# Residue replacements in a nanobody directed at a PylC N-terminal domain

The nanobody covers a surface of helices, strands and loops on a PylC N-terminal domain-containing protein from Mucilaginibacter, including the start of the target chain. All structures and binding effects described here are computed, not measured.

Target sequence: MKVLITGASSAAAYQLKSKIGAQQVILGDYTDLPGVMLQSGQMIKLPEPADPAYVHKILSLCMDRGITHVYTTQQTEFELLHQANQLFEEYGINILAATDEIR

Starting nanobody: QVKLEESGGGLVQAGRSLRLSCAASEHTFSKLTMGWFRQAPGKERESVAVIVSKGDRTSYADSVKGRFTISRDNAKKTLYLQMNSLKPEDTAVYYCAASRGVSLIFDSWGQGTQVTVSS

The two are predicted to dock like this:
């Protein structure tokens, strides 16, 4: 099982990563990432939540990388993806809110 | 927290097999995502295998694929790890872990069982 955590520069993302283990975790952010982080291959650029194709692009990214769990660090990300939760479940992808996991 | 107790560790020759068990004290065991983790001396703890609550999806570290099999018996509230074709590199403390629901954030851990594989 492989994990995507959004909001790669946030404290919440790193807190979650420490609880799951680094070798099965990809960090991603739709904002500009430092070039050093992208070059390391440990972080990826995500589609923006405002993109009309956001849900499709996240689904395609998950399928391409074998991601089974998405931990969203922003409420907008969670709300958009969870509205399509049945679609993600059909592909074996679980959408989770980071705020529920790190109290 | 779920109480977890591992058993079945020991000293074994390379190429042989060992089966680990993890007894859980949770009456809602069938709703737990379960996993095996290991930590070798001087290394970070790593995920070995994970099984979803229904038992129909599993995942393995690349280093153990084809050799290790995770399984669960919900009636006995027990998690298993069948370890075949053991290598010295498999030497580690093995931990049973649990998470509620579909989350991979494991918040319940056993004390661990030592597995030592000699050449």
């Amino acid at each position: 099982m492989k994990v995507l955590i959004t909001g790669a520069s946030s404290a919440a993302a790193y807190q979650l990563k420490s609880k799951i283990g680094a070798q099965q975790v990809i960090l991603g952010d739709y904002t500009d990432l430092p070039g050093v982080m992208l070059q390391s291959g440990q972080m990826i650029k995500l589609p923006e939540p405002a993109d009309p194709a956001y849900v499709h692009k996240i689904l395609s990214l998950c399928m391409d990388r074998g991601i089974t769990h998405v931990y969203t660090t922003q409420q907008t990300e969670f709300e958009l993806l969870h509205q399509a939760n049945q679609l993600f479940e059909e592909y074996g992808i679980n959408i989770l809110a980071a705020t529920d996991e790190i109290r | 927290q779920v109480k977890l107790e591992e058993s079945g560790g020991g000293l074994v020759q390379a190429g042989r097999s060992l089966r680990l068990s993890c007894a859980a004290s949770e009456h809602t065991f069938s709703k737990l995502t379960m996993g095996w983790f290991r930590q070798a001396p001087g290394k970070e703890r790593e995920s070995v295998a994970v099984i979803v609550s229904k038992g129909d999806r599993t995942s393995y570290a690349d280093s153990v694929k084809g050799r290790f099999t995770i399984s669960r018996d919900n009636a006995k509230k027990t998690l298993y790890l069948q370890m075949n074709s053991l290598k010295p590199e498999d030497t580690a403390v093995y931990y049973c872990a649990a998470s509620r629901g579909v989350s991979l954030i494991f918040d319940s851990w056993g004390q661990g069982t030592q597995v030592t594989v000699s050449s």

Numbering runs sequentially along each chain rather than following an antibody scheme. Initially, the binder's CDR2 loop lies against target Met1 and Gly92, while CDR3 reaches Met1, Leu16, Lys19, Ile20, His69, Tyr71, Asn94 and Glu101. Each round makes replacements in the binder and compares the result with the baseline, the best design so far.

## Round 1

The first replacement is glycine 55 to asparagine, at a CDR2 position without lasting target contact. The variant is predicted to bind better and becomes the baseline. Asn55 has no steady partner either, but neighbouring Lys54 gains a salt bridge to target Glu89. Asparagine, less flexible than glycine, may help position the loop.

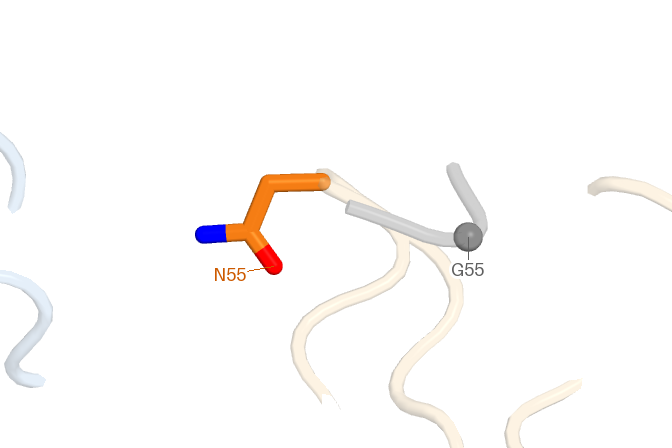
Glycine 55 to asparagine, with the old binder superposed on the new pose and no target residue near enough to draw; close-ups show old side chains in gray, new ones in orange and target residues in blue. Throughout, dashed lines are the polar contacts of just the one model drawn; some don't hold up in repeat predictions, and the text doesn't count them.

## Round 2

Two CDR2 replacements follow, arginine 57 to leucine and threonine 58 to valine. Arg57 hydrogen-bonds to the backbone of target Gly92, while Thr58 only grazes Met1. The pair is predicted to bind worse and is discarded. Leu57 rests against target Met1 and Thr68, Val58 stays marginal, and binder Phe37, Leu104 and Phe106 gain contact with target Gly21. The extra contact may not repay the hydrogen bond that leucine's side chain cannot make.

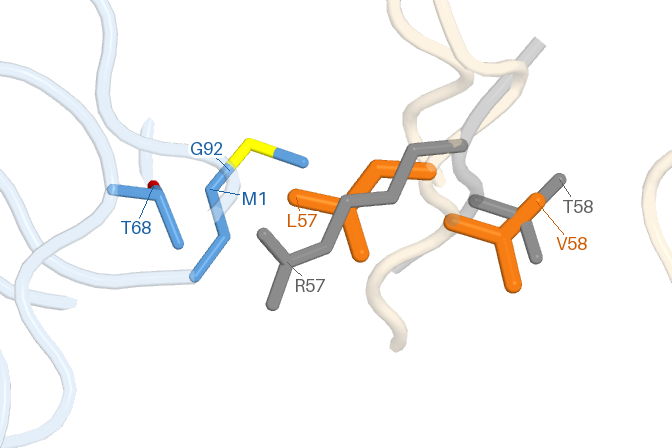
Arginine 57 to leucine and threonine 58 to valine, with target Met1, Thr68 and Gly92.

## Round 3

Arginine 57 to proline is combined with isoleucine 105 to leucine. Arg57 bonds to target Gly92, and Ile105, in CDR3, lies against Lys19, Ile20, Tyr71 and Glu101. Predicted binding is far worse, so the baseline stands. No reliable complex emerges. Proline may distort CDR2, or leucine's different branching may fit the target poorly.

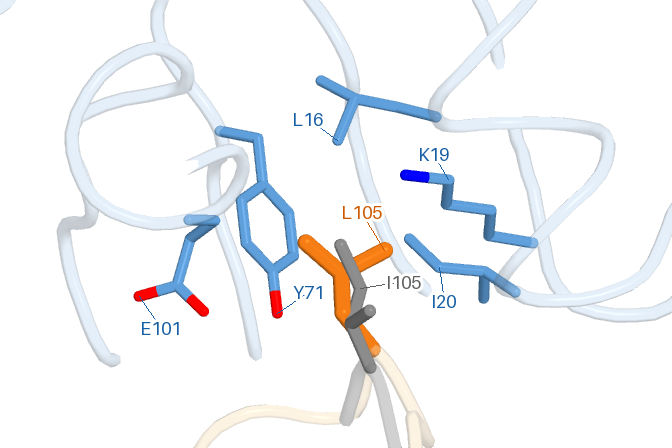
Isoleucine 105 to leucine, with target Leu16, Lys19, Ile20, Tyr71 and Glu101.

## Round 4

The next replacement is valine 102 to tyrosine. This CDR3 valine touches target Asn94 and hydrogen-bonds to His69 through its backbone. Tyrosine is predicted to bind far worse and is not kept. The binder cannot be placed with confidence, plausibly because an aromatic ring is too large to let the backbone approach His69.

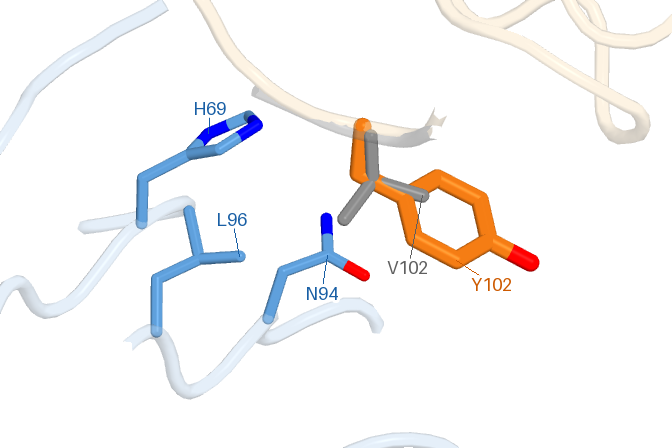
Valine 102 to tyrosine, with target His69, Asn94 and Leu96.

## Round 5

In CDR3, serine 103 to threonine accompanies leucine 104 to valine. Ser103 hydrogen-bonds to target Tyr71 and Glu101; Leu104 contacts Met1 and His69 and bonds to Tyr71 through its backbone. Together they are predicted to bind better, and both enter the baseline.

The earlier interactions at both positions survive, while Thr103 adds packing against target Glu101 and Val104 against Tyr71. Elsewhere, framework Ser47 meets target Gln24, and binder Val52 draws away from Met1. Binder Arg57 now rests on target Gly92 and shifts its hydrogen bond to the Glu90 backbone. Both new residues branch at the β-carbon, which may stiffen CDR3 and tighten its fit, though their contributions cannot be separated.

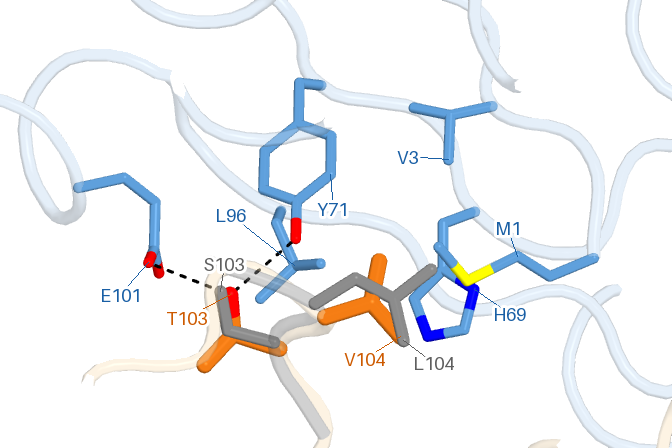
Serine 103 to threonine and leucine 104 to valine, with target Met1, Val3, His69, Tyr71, Leu96 and Glu101.

## Round 6

Arginine 57 to lysine is paired with serine 59 to glutamate. Arg57 engages target Glu90 and Gly92, and Ser59, also in CDR2, lies against Met1. This variant is predicted to bind far worse and is dropped. Its pose is uncertain. Lysine retains the charge but lacks arginine's broad hydrogen-bonding group, while glutamate may crowd Met1.

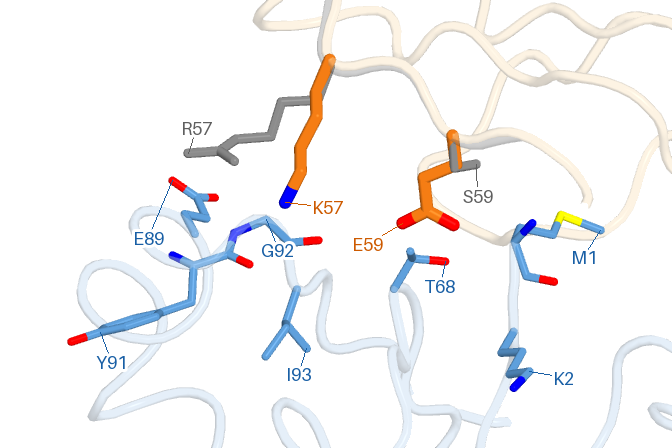
Arginine 57 to lysine and serine 59 to glutamate, overlaid on the baseline pose near target Met1, Thr68, Glu89 and Gly92.

## Round 7

The replacements are lysine 54 to asparagine and valine 104 to threonine. Lys54 pairs with target Glu89, while Val104 sits against Met1, His69 and Tyr71. With far worse predicted binding, neither is retained. No dependable pose is found. Asparagine cannot form the salt bridge, and threonine puts a hydroxyl where a methyl group packed; either could be responsible.

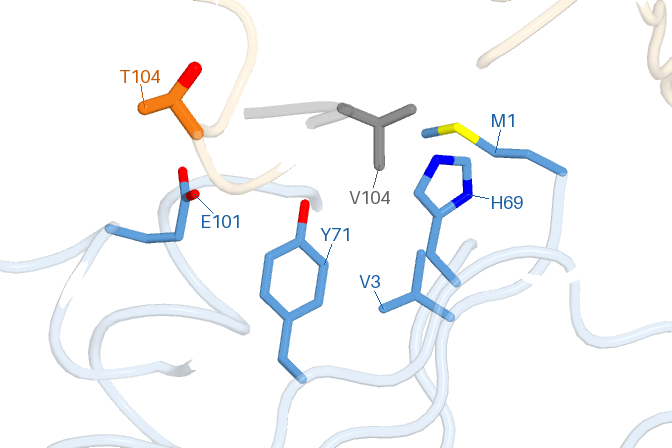
Valine 104 to threonine, overlaid on the baseline pose among target Met1, Val3, His69, Tyr71 and Glu101.

## Round 8

Valine 52 to serine and serine 59 to glycine both alter CDR2. Val52 only brushes target His69 and Asn94, whereas Ser59 contacts Met1. The design is predicted to bind far worse, leaving the baseline unchanged. Ser52 has no stable contact, Gly59 scarcely reaches Met1, and binder Arg57 loses its bond to target Glu90. The smaller residues may leave the loop poorly supported.

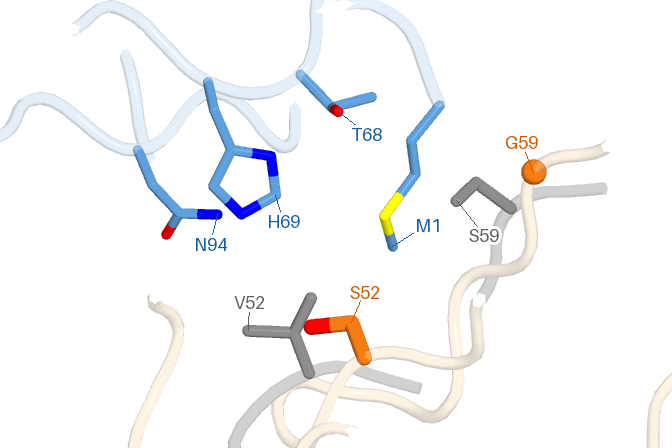
Valine 52 to serine and serine 59 to glycine, with target Met1, Thr68, His69 and Asn94.

## Round 9

This round combines arginine 57 to glutamate with threonine 103 to asparagine. Arg57 contacts target Glu90 and Gly92; Thr103 hydrogen-bonds to Tyr71 and Glu101. The combination is predicted to bind far worse and is set aside. Without a trustworthy pose, the cause is uncertain: glutamate may be repelled by target Glu89 and Glu90, and asparagine may not reproduce the hydroxyl's bonding geometry.

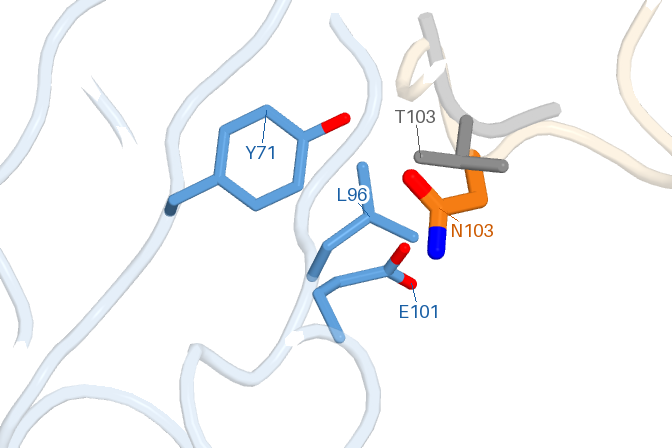
Threonine 103 to asparagine, overlaid on the baseline pose beside target Tyr71, Leu96 and Glu101.

## Round 10

Serine 59 to lysine is tested alone, at a contact with target Met1. Lysine is predicted to bind far worse, and serine stays. The complex has no well-defined arrangement, suggesting that a long, charged side chain is hard to accommodate beside Met1.

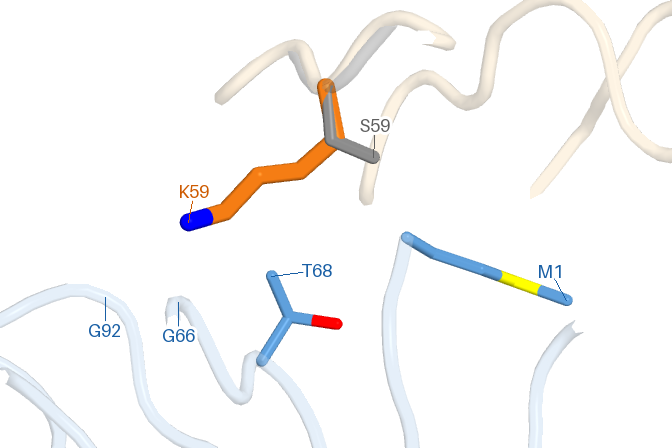
Serine 59 to lysine, overlaid on the baseline pose near target Met1, Gly66, Thr68 and Gly92.

## Round 11

Valine 104 to leucine comes with isoleucine 105 to leucine. Val104 touches target Met1, His69 and Tyr71, and Ile105 touches Lys19, Ile20, Tyr71 and Glu101. Binding is predicted to be far worse, so both are rejected. Neither leucine packs against Tyr71, although Leu104 keeps its backbone bond there and Leu105 reaches target Leu16. Binder Arg57 also loses its bond to target Glu90. Side-chain shape, beyond hydrophobicity, seems to matter around Tyr71.

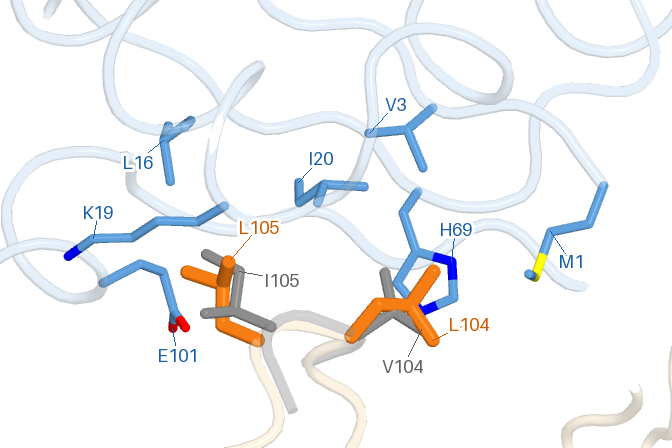
Valine 104 and isoleucine 105 to leucine, with target Met1, Leu16, Lys19, Ile20, His69 and Glu101.

## Round 12

The CDR2 replacements here are valine 50 to tyrosine and arginine 57 to serine. Val50 rests on target Met1, and Arg57 engages Glu90 and Gly92. The resulting design is predicted to bind far worse and goes no further. Tyr50 keeps the Met1 contact, reaches target His69 and hydrogen-bonds to Thr68. However, Ser57 finds no lasting partner, and binder Val104 loses Met1. The ring may displace CDR3, while serine appears too short to substitute for arginine.

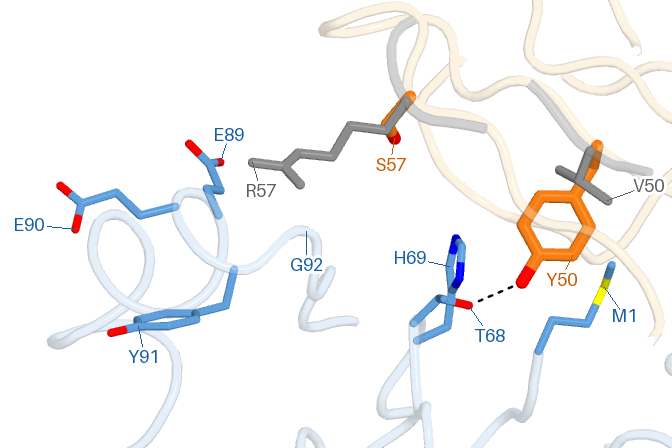
Valine 50 to tyrosine and arginine 57 to serine, with target Met1, Thr68, His69, Glu90 and Gly92.

## Round 13

Lysine 54 to tyrosine is joined by valine 104 to leucine. Lys54 forms the salt bridge to target Glu89, and Val104 contacts Met1, His69 and Tyr71. The pair is predicted to bind far worse; the baseline holds. Tyr54 makes no steady contact, and Leu104 again lacks packing against Tyr71. The contacts of binder Ser47 with target Gln24 and of Arg57 with Glu90 also disappear. The missing charge and a looser CDR3 fit may both contribute.

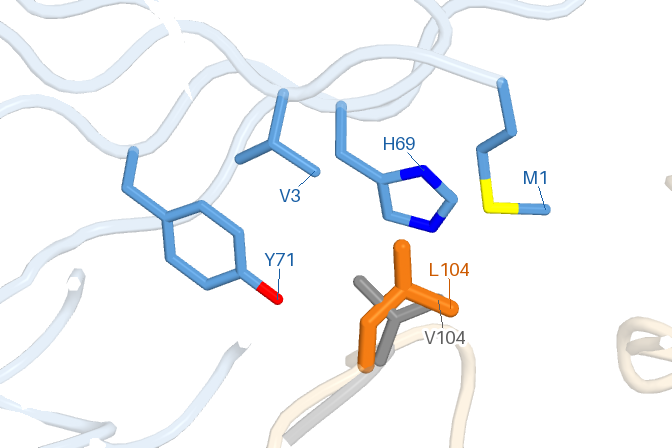
Valine 104 to leucine, with target Met1, Val3, His69 and Tyr71.

## Round 14

Arginine 57 to tyrosine is made alongside threonine 103 to valine. The old residues hydrogen-bond to the target, Arg57 to Glu90 and Thr103 to Tyr71 and Glu101. Predicted binding is far worse, and the variant is abandoned. No credible pose results. Valine has threonine's shape without its hydroxyl, and tyrosine lacks arginine's charge, so polar interactions are probably lost in both loops.

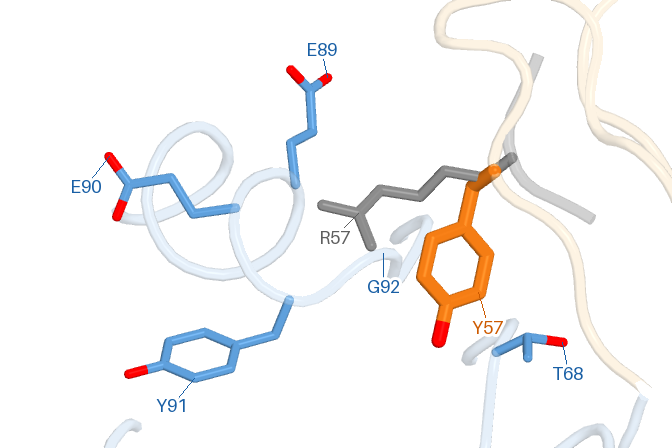
Arginine 57 to tyrosine, with target Thr68, Glu89, Glu90, Tyr91 and Gly92.

## Round 15

Lysine 54 to arginine changes the residue paired with target Glu89. The variant is predicted to bind about as well, and lysine remains. Arg54 preserves the salt bridge and adds packing against Glu89, suggesting that the charge matters more than which side chain carries it at this position.

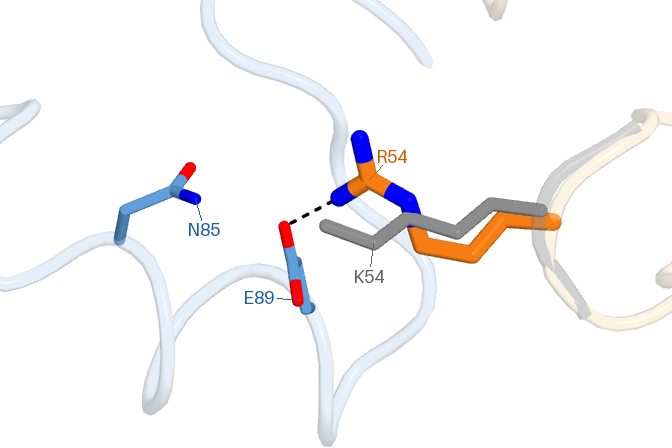
Lysine 54 to arginine, with target Asn85 and Glu89.

## Round 16

Serine 59 to tyrosine and valine 104 to tyrosine replace residues that both touch target Met1, with Val104 also meeting His69 and Tyr71. This design is predicted to bind far worse and is not carried forward. Its placement is unresolved; one or both rings probably overfill the space around Met1.

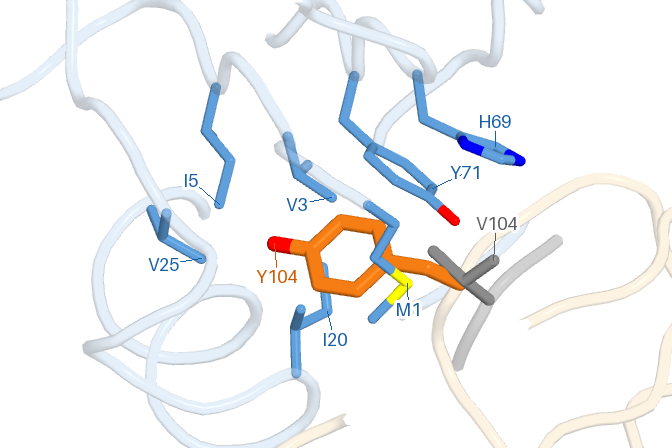
Valine 104 to tyrosine, overlaid on the baseline pose among target Met1, Val3, Ile20, His69 and Tyr71.

## Round 17

Lysine 54 to glycine is combined with asparagine 55 to arginine. Lys54 holds the salt bridge to target Glu89, which Asn55 only skims. The variant is predicted to bind better and becomes the baseline. Gly54 has no steady contact, but Arg55 lies against Glu89 and takes over the salt bridge. Binder Arg57 also gains a salt bridge to Glu89 and a hydrogen bond to its backbone. Position 55 may present the charge more favourably, and glycine may let the loop adjust.

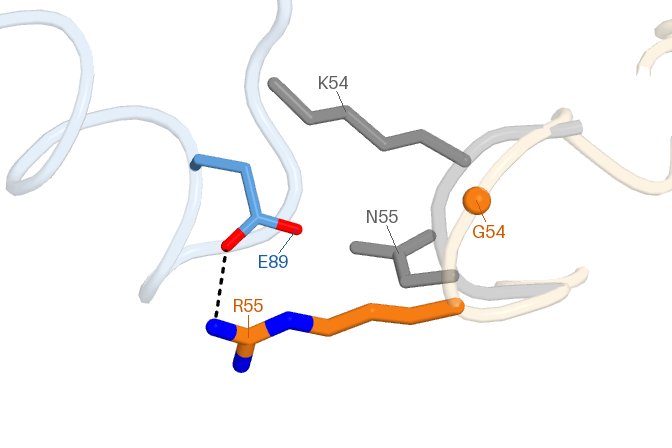
Lysine 54 to glycine and asparagine 55 to arginine, with target Glu89.

## The final design and the preferences of the target

The best design overall comes from round 17 and differs from the start by Gly54, Arg55, Thr103 and Val104. It is predicted to bind far better than the starting nanobody, with a confidently modelled interface.

Final nanobody: QVKLEESGGGLVQAGRSLRLSCAASEHTFSKLTMGWFRQAPGKERESVAVIVSGRDRTSYADSVKGRFTISRDNAKKTLYLQMNSLKPEDTAVYYCAASRGVTVIFDSWGQGTQVTVSS

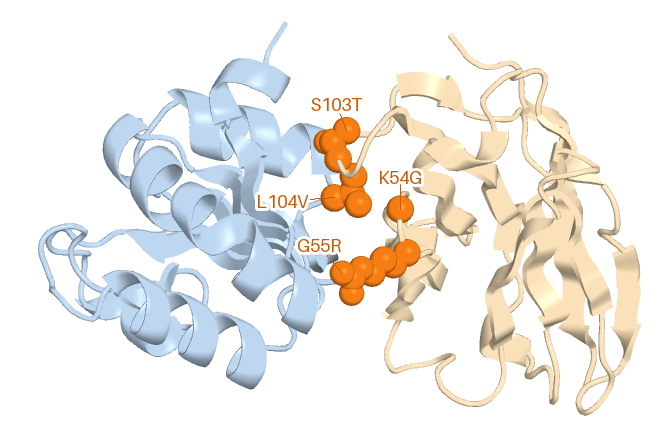
The whole final complex, with the target in pale blue, the binder in pale orange and side chains that differ from the start as orange spheres.

The predictions favour a compact CDR3 of β-branched residues. Binder Val102 and Val104 bring their backbones to target His69 and Tyr71, Thr103 offers a hydroxyl to Tyr71 and Glu101, and Ile105 fits against Lys19, Ile20 and Tyr71. Tyrosine at 102 is disfavoured on its own. Combinations that remove the hydroxyl at 103, put leucine, threonine or tyrosine in place of Val104, or put leucine at 105 also fare poorly.

In CDR2, the predictions favour positive charge facing target Glu89, best supplied here by Arg55 and Arg57 with glycine at 54. Arg57 also bonds to the target backbone at Glu89 and Glu90. Every variant lacking it is predicted to bind worse, although each carries a second replacement. Around target Met1, modest side chains such as binder Val50 and Ser59 are preferred. The models argue against crowding this spot with long or aromatic residues, and against shrinking positions 52 and 59 together.